Target, an MFS transporter permease from Desulfobacterales (possibly a single domain of it): MKEIVIKKEDAVFWMDQSGCWRNSSGKFRKKKVIDLFHQSIAKDDDGYFIAQVRDGILEKVYFRVEDTAFFVFEVLINDDIILTLNTGKLLALDPGNLYVRDDHLYLDHENERIKFSERAMMQISSIIEEEGDHLVIYVRGNAFPIPEAPSSATAQETTDHFYQPS

Starting design, a minibinder of 73 residues: MSEKEEKRFNEFIELLRKKGFKIEPGEDVEDLKEIFAITSENPGMFGFLEKIYSDEYGEKVFKLLKEFFEKLQ

Here is the predicted structure of the unmutated complex.
Amino acid sequence: MKEIVIKKEDAVFWMDQSGCWRNSSGKFRKKKVIDLFHQSIAKDDDGYFIAQVRDGILEKVYFRVEDTAFFVFEVLINDDIILTLNTGKLLALDPGNLYVRDDHLYLDHENERIKFSERAMMQISSIIEEEGDHLVIYVRGNAFPIPEAPSSATAQETTDHFYQPS
Amino acid sequence: MSEKEEKRFNEFIELLRKKGFKIEPGEDVEDLKEIFAITSENPGMFGFLEKIYSDEYGEKVFKLLKEFFEKLQ
Repeated sequence: MKEIVIKKEDAVFWMDQSGCWRNSSGKFRKKKVIDLFHQSIAKDDDGYFIAQVRDGILEKVYFRVEDTAFFVFEVLINDDIILTLNTGKLLALDPGNLYVRDDHLYLDHENERIKFSERAMMQISSIIEEEGDHLVIYVRGNAFPIPEAPSSATAQETTDHFYQPS
Repeated sequence: MSEKEEKRFNEFIELLRKKGFKIEPGEDVEDLKEIFAITSENPGMFGFLEKIYSDEYGEKVFKLLKEFFEKLQ
């Protein structure tokens, strides 16, 4: 299948650290465009891209991310905690996968780092408590610690990743 | 948008108005400008945004936009 590829350095839009799509004119405003972009995120060894097949041609546009490509946008708190991702997909929270880094809440899921938006963080904060010097989340009456991850300020992760098996 | 892209967008808006399409100043123009800019900057995005163009502005506007961009190629 023929491919049309726009490389990351040539793409004119990106995902900012807050989960908003941006270009040189600023933040995307049209909901249908925003929703389509979020729904269309895919990944391969070269990074994140937006893609479709049209007239037998695969059109791929790679884009950069300031932090993460995936976000929790909404939190529904019942007996189970249900997360709505920026893609529109639903995910049941596994509290063992939560961590804090640089004052932001993240979730690891299927080899993806997923960042809680400010709105989602406000929604989930009602079941998070400070216990001593760390945070705890209460799910179904059980307490789960939320660890703090090391800061991302160092560049060593790139070098170590090259020499370490995944 | 670049100065050249802005001129081309204004030309497209004038084409639509001459064809009798009601393009309201303000939000309608800004929304269309956003989609036009994305498509102009990444031509492969035209097909990606096709459904939005058709649903929001009608099939005839979409066909005019498609023809407009093809003339730029």

The site combined a basic stretch of the target, Arg29, Lys30 and Lys32, with a nonpolar surface that included Phe28, Val33, Leu36, Phe37 and Ile50. The starting binder met the basic stretch with Asp31, Glu34 and Glu56, and covered the nonpolar surface with side chains from its second and third helices. All structures and outcomes described here were computed, and none was tested by experiment. Each candidate was made from, and compared with, the best design so far, called the reference.

The first candidate carried Glu34Pro/Phe46Leu. Binder Glu34, in the second helix, lay against target Phe28 and Arg29 and hydrogen-bonded to the backbone of Arg29 and Lys30, while Phe46 had no consistent partner. The pair was predicted to bind more weakly, and no reliable pose emerged. Proline cannot make glutamate's hydrogen bonds and tends to disrupt helices, a plausible cause, although Phe46Leu may have contributed.

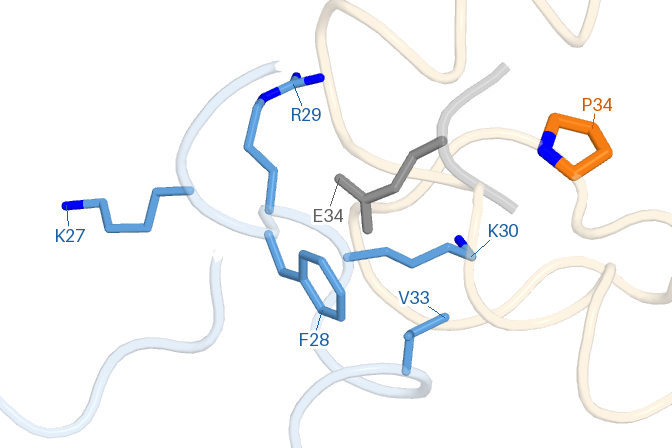
Glu34Pro laid onto the earlier design's pose near target Phe28, Arg29 and Lys30, with the old side chain gray, the new one orange and target residues blue. These views use one predicted model apiece and draw its polar contacts as dashes; the description keeps to bonds found in a majority of the models.

Gly44Ile altered a position in the binder's third helix that only grazed target Glu59. This candidate was superior by the score and became the reference. The isoleucine rested against target Ile4, Ile6 and Glu59, probably burying nonpolar strand surface that glycine had left uncovered.

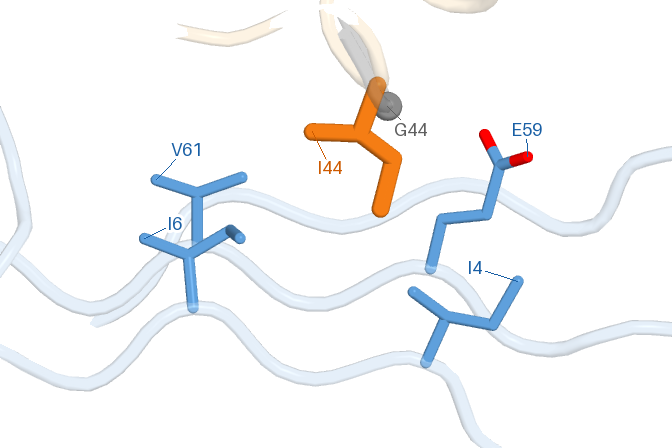
Gly44Ile beside target Ile4, Ile6, Glu59 and Val61.

Asp31Thr/Phe48Leu replaced an aspartate salt-bridged to target Lys30 and a third-helix phenylalanine lying on the target strand at Ile50, Ala51 and Gln52. Predicted binding was much weaker, and the binder could not be placed with confidence. Loss of the charge pair, the broad aromatic face or both could have been responsible.

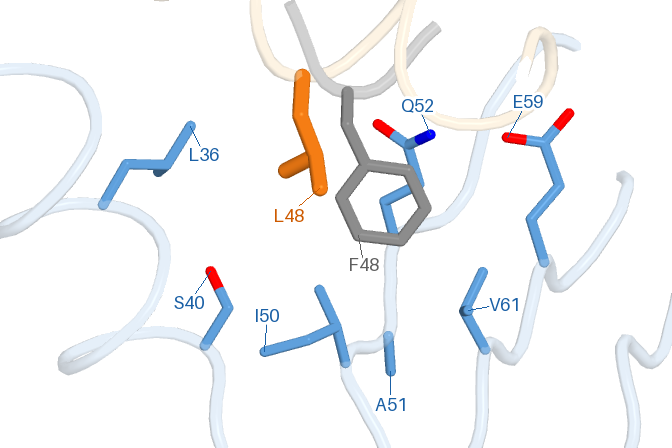
Phe48Leu with target Leu36, Ser40, Ile50, Ala51 and Gln52.

In Glu34Asp/Phe48Tyr, the binder carboxylate that reached the backbone of target Arg29 and Lys30 was drawn back by one carbon, and the ring on target Ile50, Ala51 and Gln52 acquired a hydroxyl. By the score the result was far inferior, with no dependable pose. Aspartate may have fallen short of the backbone, or the hydroxyl may have been hard to bury; the effects could not be separated.

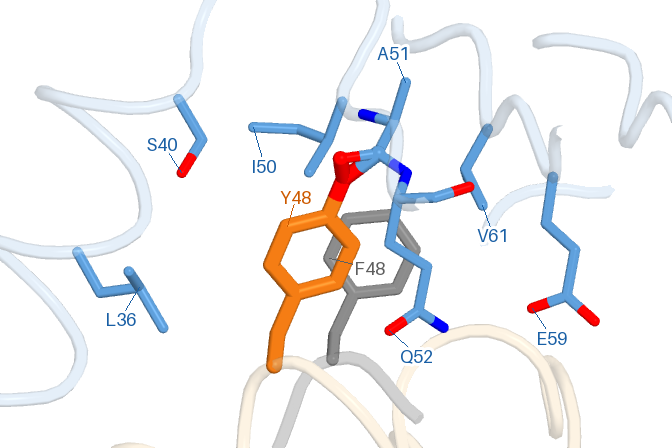
Phe48Tyr among target Leu36, Ile50, Gln52, Glu59 and Val61.

Ile38Leu/Phe48Trp changed that same ring together with a second-helix isoleucine touching target Phe28. The candidate was predicted to bind more tightly, and both mutations were carried forward. Leu38 reached target Phe13 as well as Phe28. Trp48 kept the strand contacts, extended to target Leu36 and Ser40, and hydrogen-bonded to Glu59, although binder Gly47 lost its backbone hydrogen bond to target Gln52. An indole offers both a larger surface and an NH donor, which seemed to suit this partly polar pocket, but the comparison did not divide the credit.

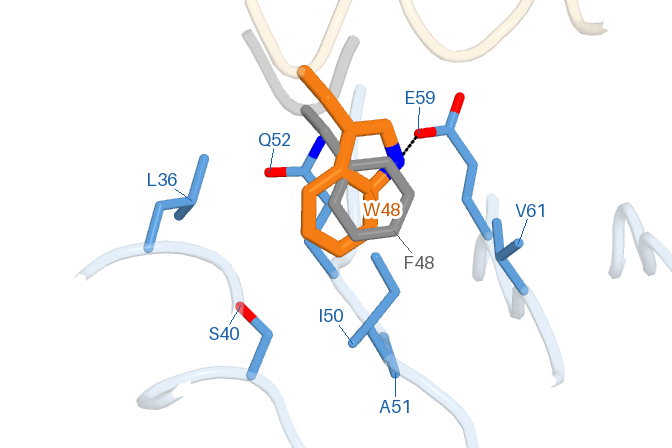
Phe48Trp with target Leu36, Ser40, Ile50, Ala51, Gln52 and Glu59.

Leu49Phe enlarged the neighboring binder residue, which sat against target Val33. It proved inferior by the score. The phenylalanine retained Val33 and added target Phe37, so the contacts did not explain the decline.

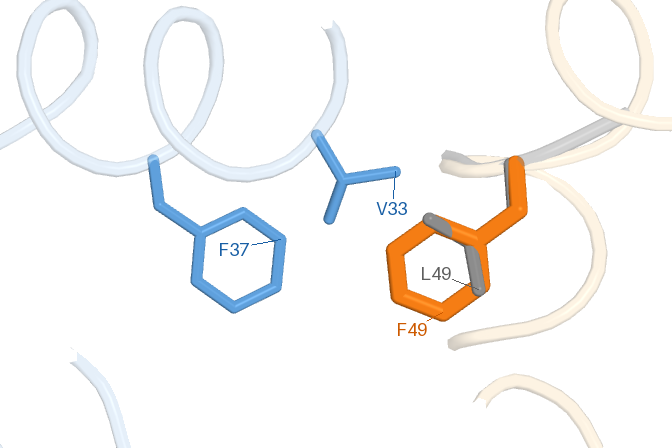
Leu49Phe next to target Val33 and Phe37.

Lys33Arg/Trp48Leu exchanged a lysine resting on target Ser25 and the tryptophan that spanned the pocket from target Leu36 to Glu59. This candidate was predicted to bind much more weakly, and its position on the target was uncertain. Leucine has neither the area nor the hydrogen-bond donor of an indole, making it the likelier cause, though it was not tested alone.

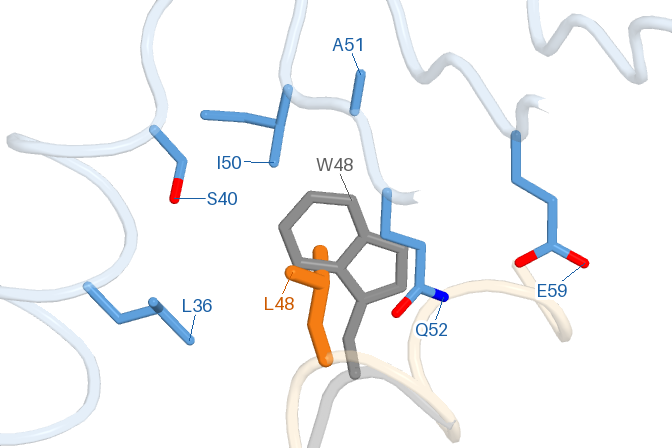
Trp48Leu with target Leu36, Ser40, Ile50, Gln52 and Glu59.

Gly47Asn put a side chain on a third-helix residue that had only brushed target Gln52 and Arg54. Tighter binding was predicted, and the candidate became the reference. Asn47 lay against target Arg54 and Glu59 and hydrogen-bonded to the latter. Nearby, binder Met45 reached target Val61, and binder Glu50 formed a salt bridge with Arg54. A small neutral amide probably suited a spot flanked by opposite charges.

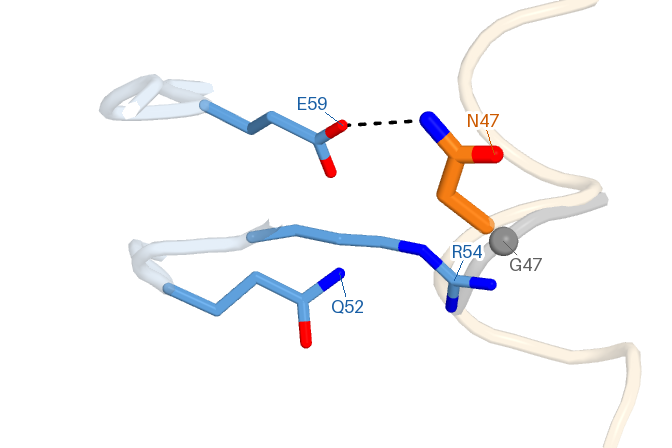
Gly47Asn beside target Gln52, Arg54 and Glu59.

Met1Asn/Asn42Thr involved two binder loop residues. Met1 shared a backbone hydrogen bond with target Ser24 and touched Ser25, while Asn42 made glancing contact with target Ile6, Asp10, Ala11 and Val12. The score placed this candidate below the reference. Thr42 settled against Ile6, but Asn1 found no stable partner, and binder Lys33 and Leu38 lost contact with target Ser25 and Phe13, respectively. Loosening of this edge of the interface may have outweighed the new contact.

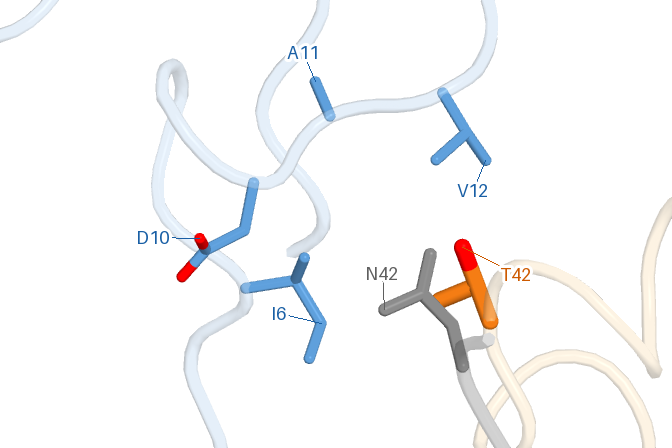
Asn42Thr near target Ile6, Asp10, Ala11 and Val12.

Both mutations of Lys33Arg/Ala37Ser lay in the second helix, where the lysine touched target Ser25 and the alanine skimmed Val12 and the loop from Asn23 to Ser25. Predicted binding was essentially unchanged, so the reference stood. Arg33 preserved the Ser25 contact, and Ser37 hydrogen-bonded to target Asn23 and Ser25. Those bonds perhaps only repaid the cost of displacing water.

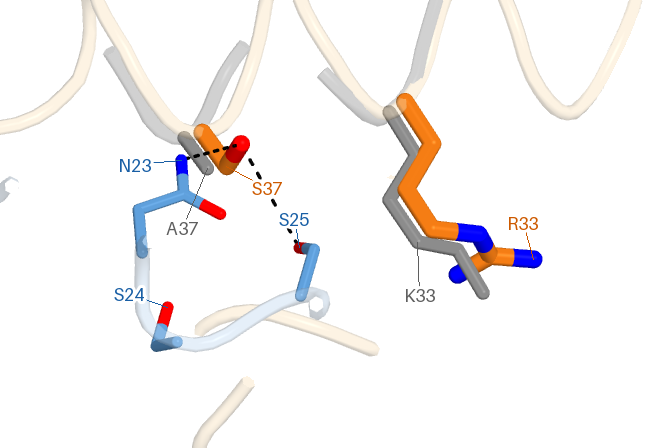
Ala37Ser and Lys33Arg alongside target Asn23, Ser24 and Ser25.

Ala37Gln/Trp48Thr lengthened the same lightly engaged alanine and replaced the tryptophan that occupied the pocket and bonded to target Glu59. It was far inferior by the score and yielded no trustworthy pose. Threonine was probably too small for the pocket, although an effect of the glutamine could not be excluded.

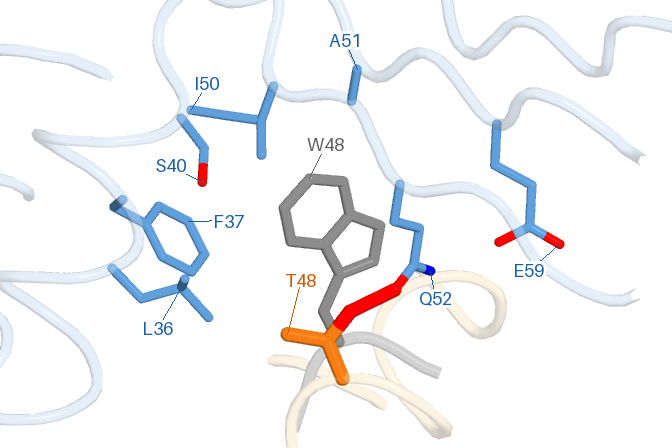
Trp48Thr with target Leu36, Phe37, Ile50, Gln52 and Glu59.

Ile52Val trimmed one carbon from a third-helix residue lying against target Lys32 and Val33. The candidate was predicted to bind more weakly. Valine kept both partners and also touched target Lys30, while binder Trp48 gained target Phe37 and binder Lys33 lost target Ser25. The contacts gave no clear explanation, though the smaller side chain may have filled the space less completely.

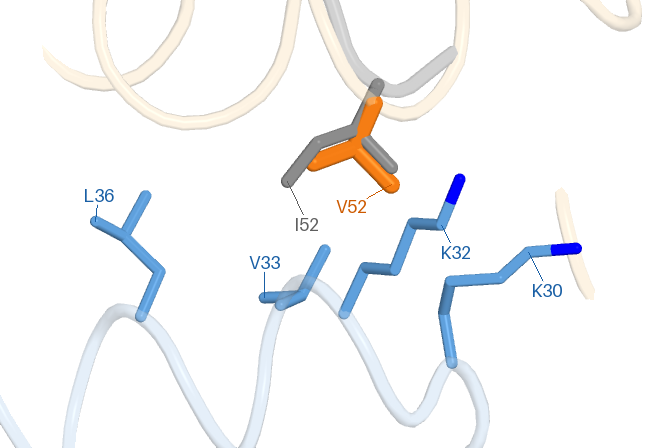
Ile52Val among target Lys30, Lys32, Val33 and Leu36.

Glu30Ala removed a second-helix carboxylate from a residue that leaned on target Arg29. The score was about level with that of the reference, which was retained. Alanine still touched Arg29, suggesting that the charge had contributed little despite its basic neighbor.

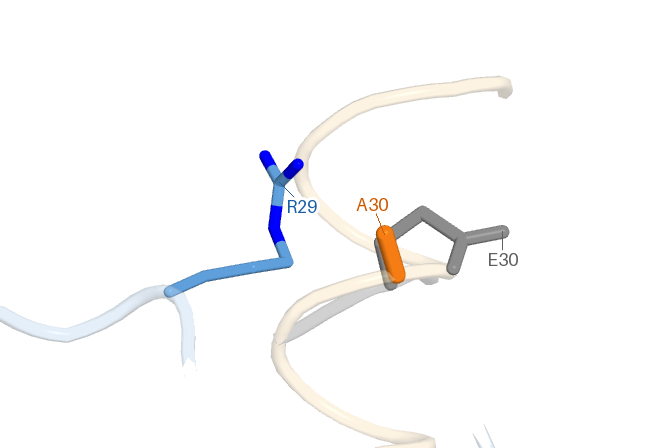
Glu30Ala next to target Arg29.

Glu50Asp shortened the third-helix side chain that formed a salt bridge with target Arg54. This candidate was predicted to bind much more tightly and took over as the reference. The bridge persisted, and binder Asn42 and Trp48 gained contacts with target Ile6 and Phe37, respectively. However, binder Asp31 and Glu56 lost their salt bridges to target Lys30, and binder Lys51 came close to the like-charged Arg54. The shorter link may have seated the helix more snugly, but these mixed changes did not account for so large a gain.

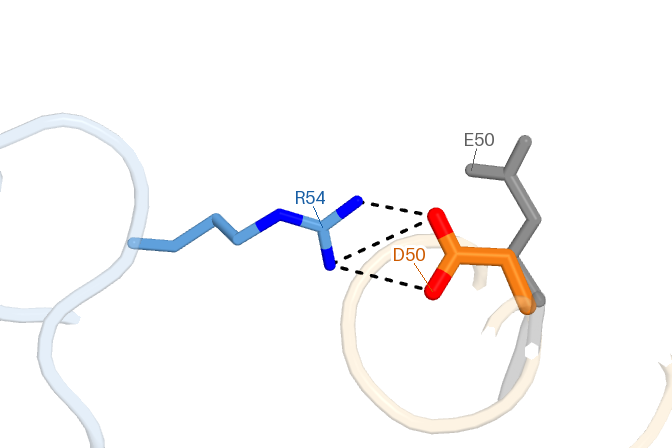
Glu50Asp next to target Arg54.

Trp48Thr was then made alone, at a point when the indole touched target Leu36, Phe37, Ser40, Ile50, Ala51 and Gln52 and hydrogen-bonded to Glu59. Much weaker binding was predicted, with no credible pose. Here the loss belonged to position 48 alone, supporting the inference that a small polar residue could not substitute for the ring system.

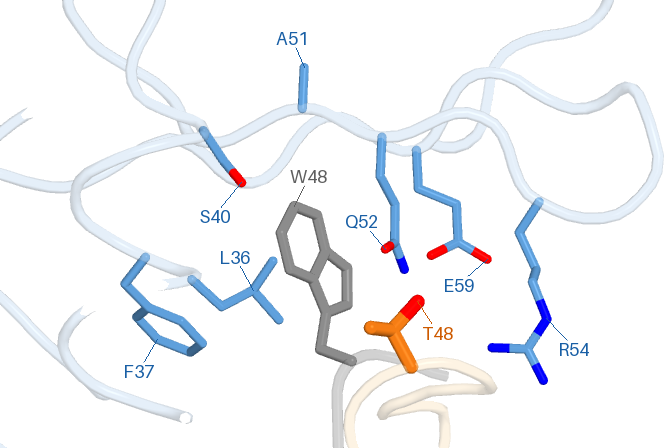
Trp48Thr laid onto the earlier design's pose, with target Leu36, Phe37, Ser40, Gln52 and Glu59.

Glu27Trp/Ile52Gln altered a second-helix glutamate at the fringe of target Arg29 and the isoleucine nestled among target Lys30, Lys32, Val33 and Leu36. By the score this pair was greatly inferior. Trp27 reached Lys30, while Gln52 made a backbone hydrogen bond to Lys32 but remained packed only against Leu36. Binder Trp48 also lost its hydrogen bond to target Glu59. A polar amide probably matched this aliphatic patch poorly, although the new tryptophan may have shared the blame.

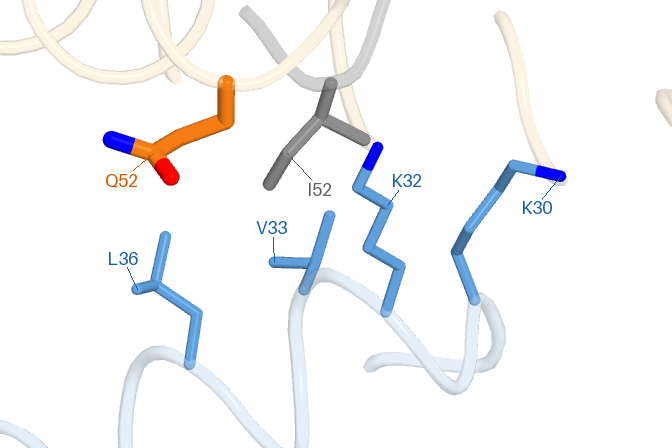
Ile52Gln among target Lys30, Lys32, Val33 and Leu36.

Trp48Phe restored the original ring in place of the indole, which bridged the target's helix and strand and bonded to its Glu59. The candidate was predicted to bind more weakly. Phenylalanine touched target Ile50, Ala51, Gln52, Glu59 and Val61, but gave up the hydrogen bond and the helical residues Leu36, Phe37 and Ser40. With binder Leu38 held constant, this comparison isolated an advantage for tryptophan, probably arising from its reach and its NH group.

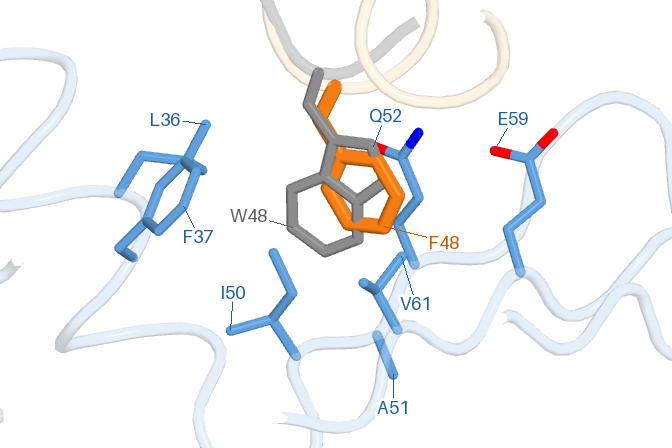
Trp48Phe with target Leu36, Phe37, Ile50, Gln52, Glu59 and Val61.

The best design overall carried Ile38Leu/Gly44Ile/Gly47Asn/Phe48Trp/Glu50Asp. It had a confidently modelled interface and was predicted to bind much more tightly than the starting design.

Final sequence: MSEKEEKRFNEFIELLRKKGFKIEPGEDVEDLKEIFALTSENPIMFNWLDKIYSDEYGEKVFKLLKEFFEKLQ

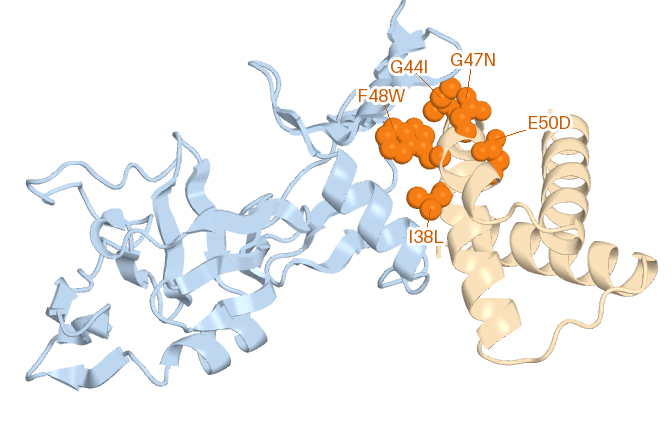
The whole final complex, with the target pale blue, the binder pale orange and the side chains that differ from the start as orange spheres.

The predictions favored an interface built around the binder's third helix, with tryptophan at 48 spanning the target's helix and strand and hydrogen-bonding to Glu59. Around it they favored isoleucine at 44 against target Ile4 and Ile6, asparagine at 47 beside target Arg54 and Glu59, and aspartate over glutamate at 50 for the salt bridge to Arg54. Aliphatic residues suited the surface around target Val33, with leucine preferred to phenylalanine at 49 and isoleucine to valine at 52. On the second helix, the best design kept Glu34 against the backbone of target Arg29 and Lys30 and placed Leu38 among target Phe13, Phe28 and Phe37, although neither position was varied alone.

The clearest thing to avoid was a small or nonaromatic residue at 48. Proline or aspartate at 34, threonine at 31, tyrosine at 48 and glutamine at 52 also appeared in disfavored candidates, but only alongside other mutations. Extra hydrogen bonds from position 37 and a negative charge at 30 brought no evident predicted benefit.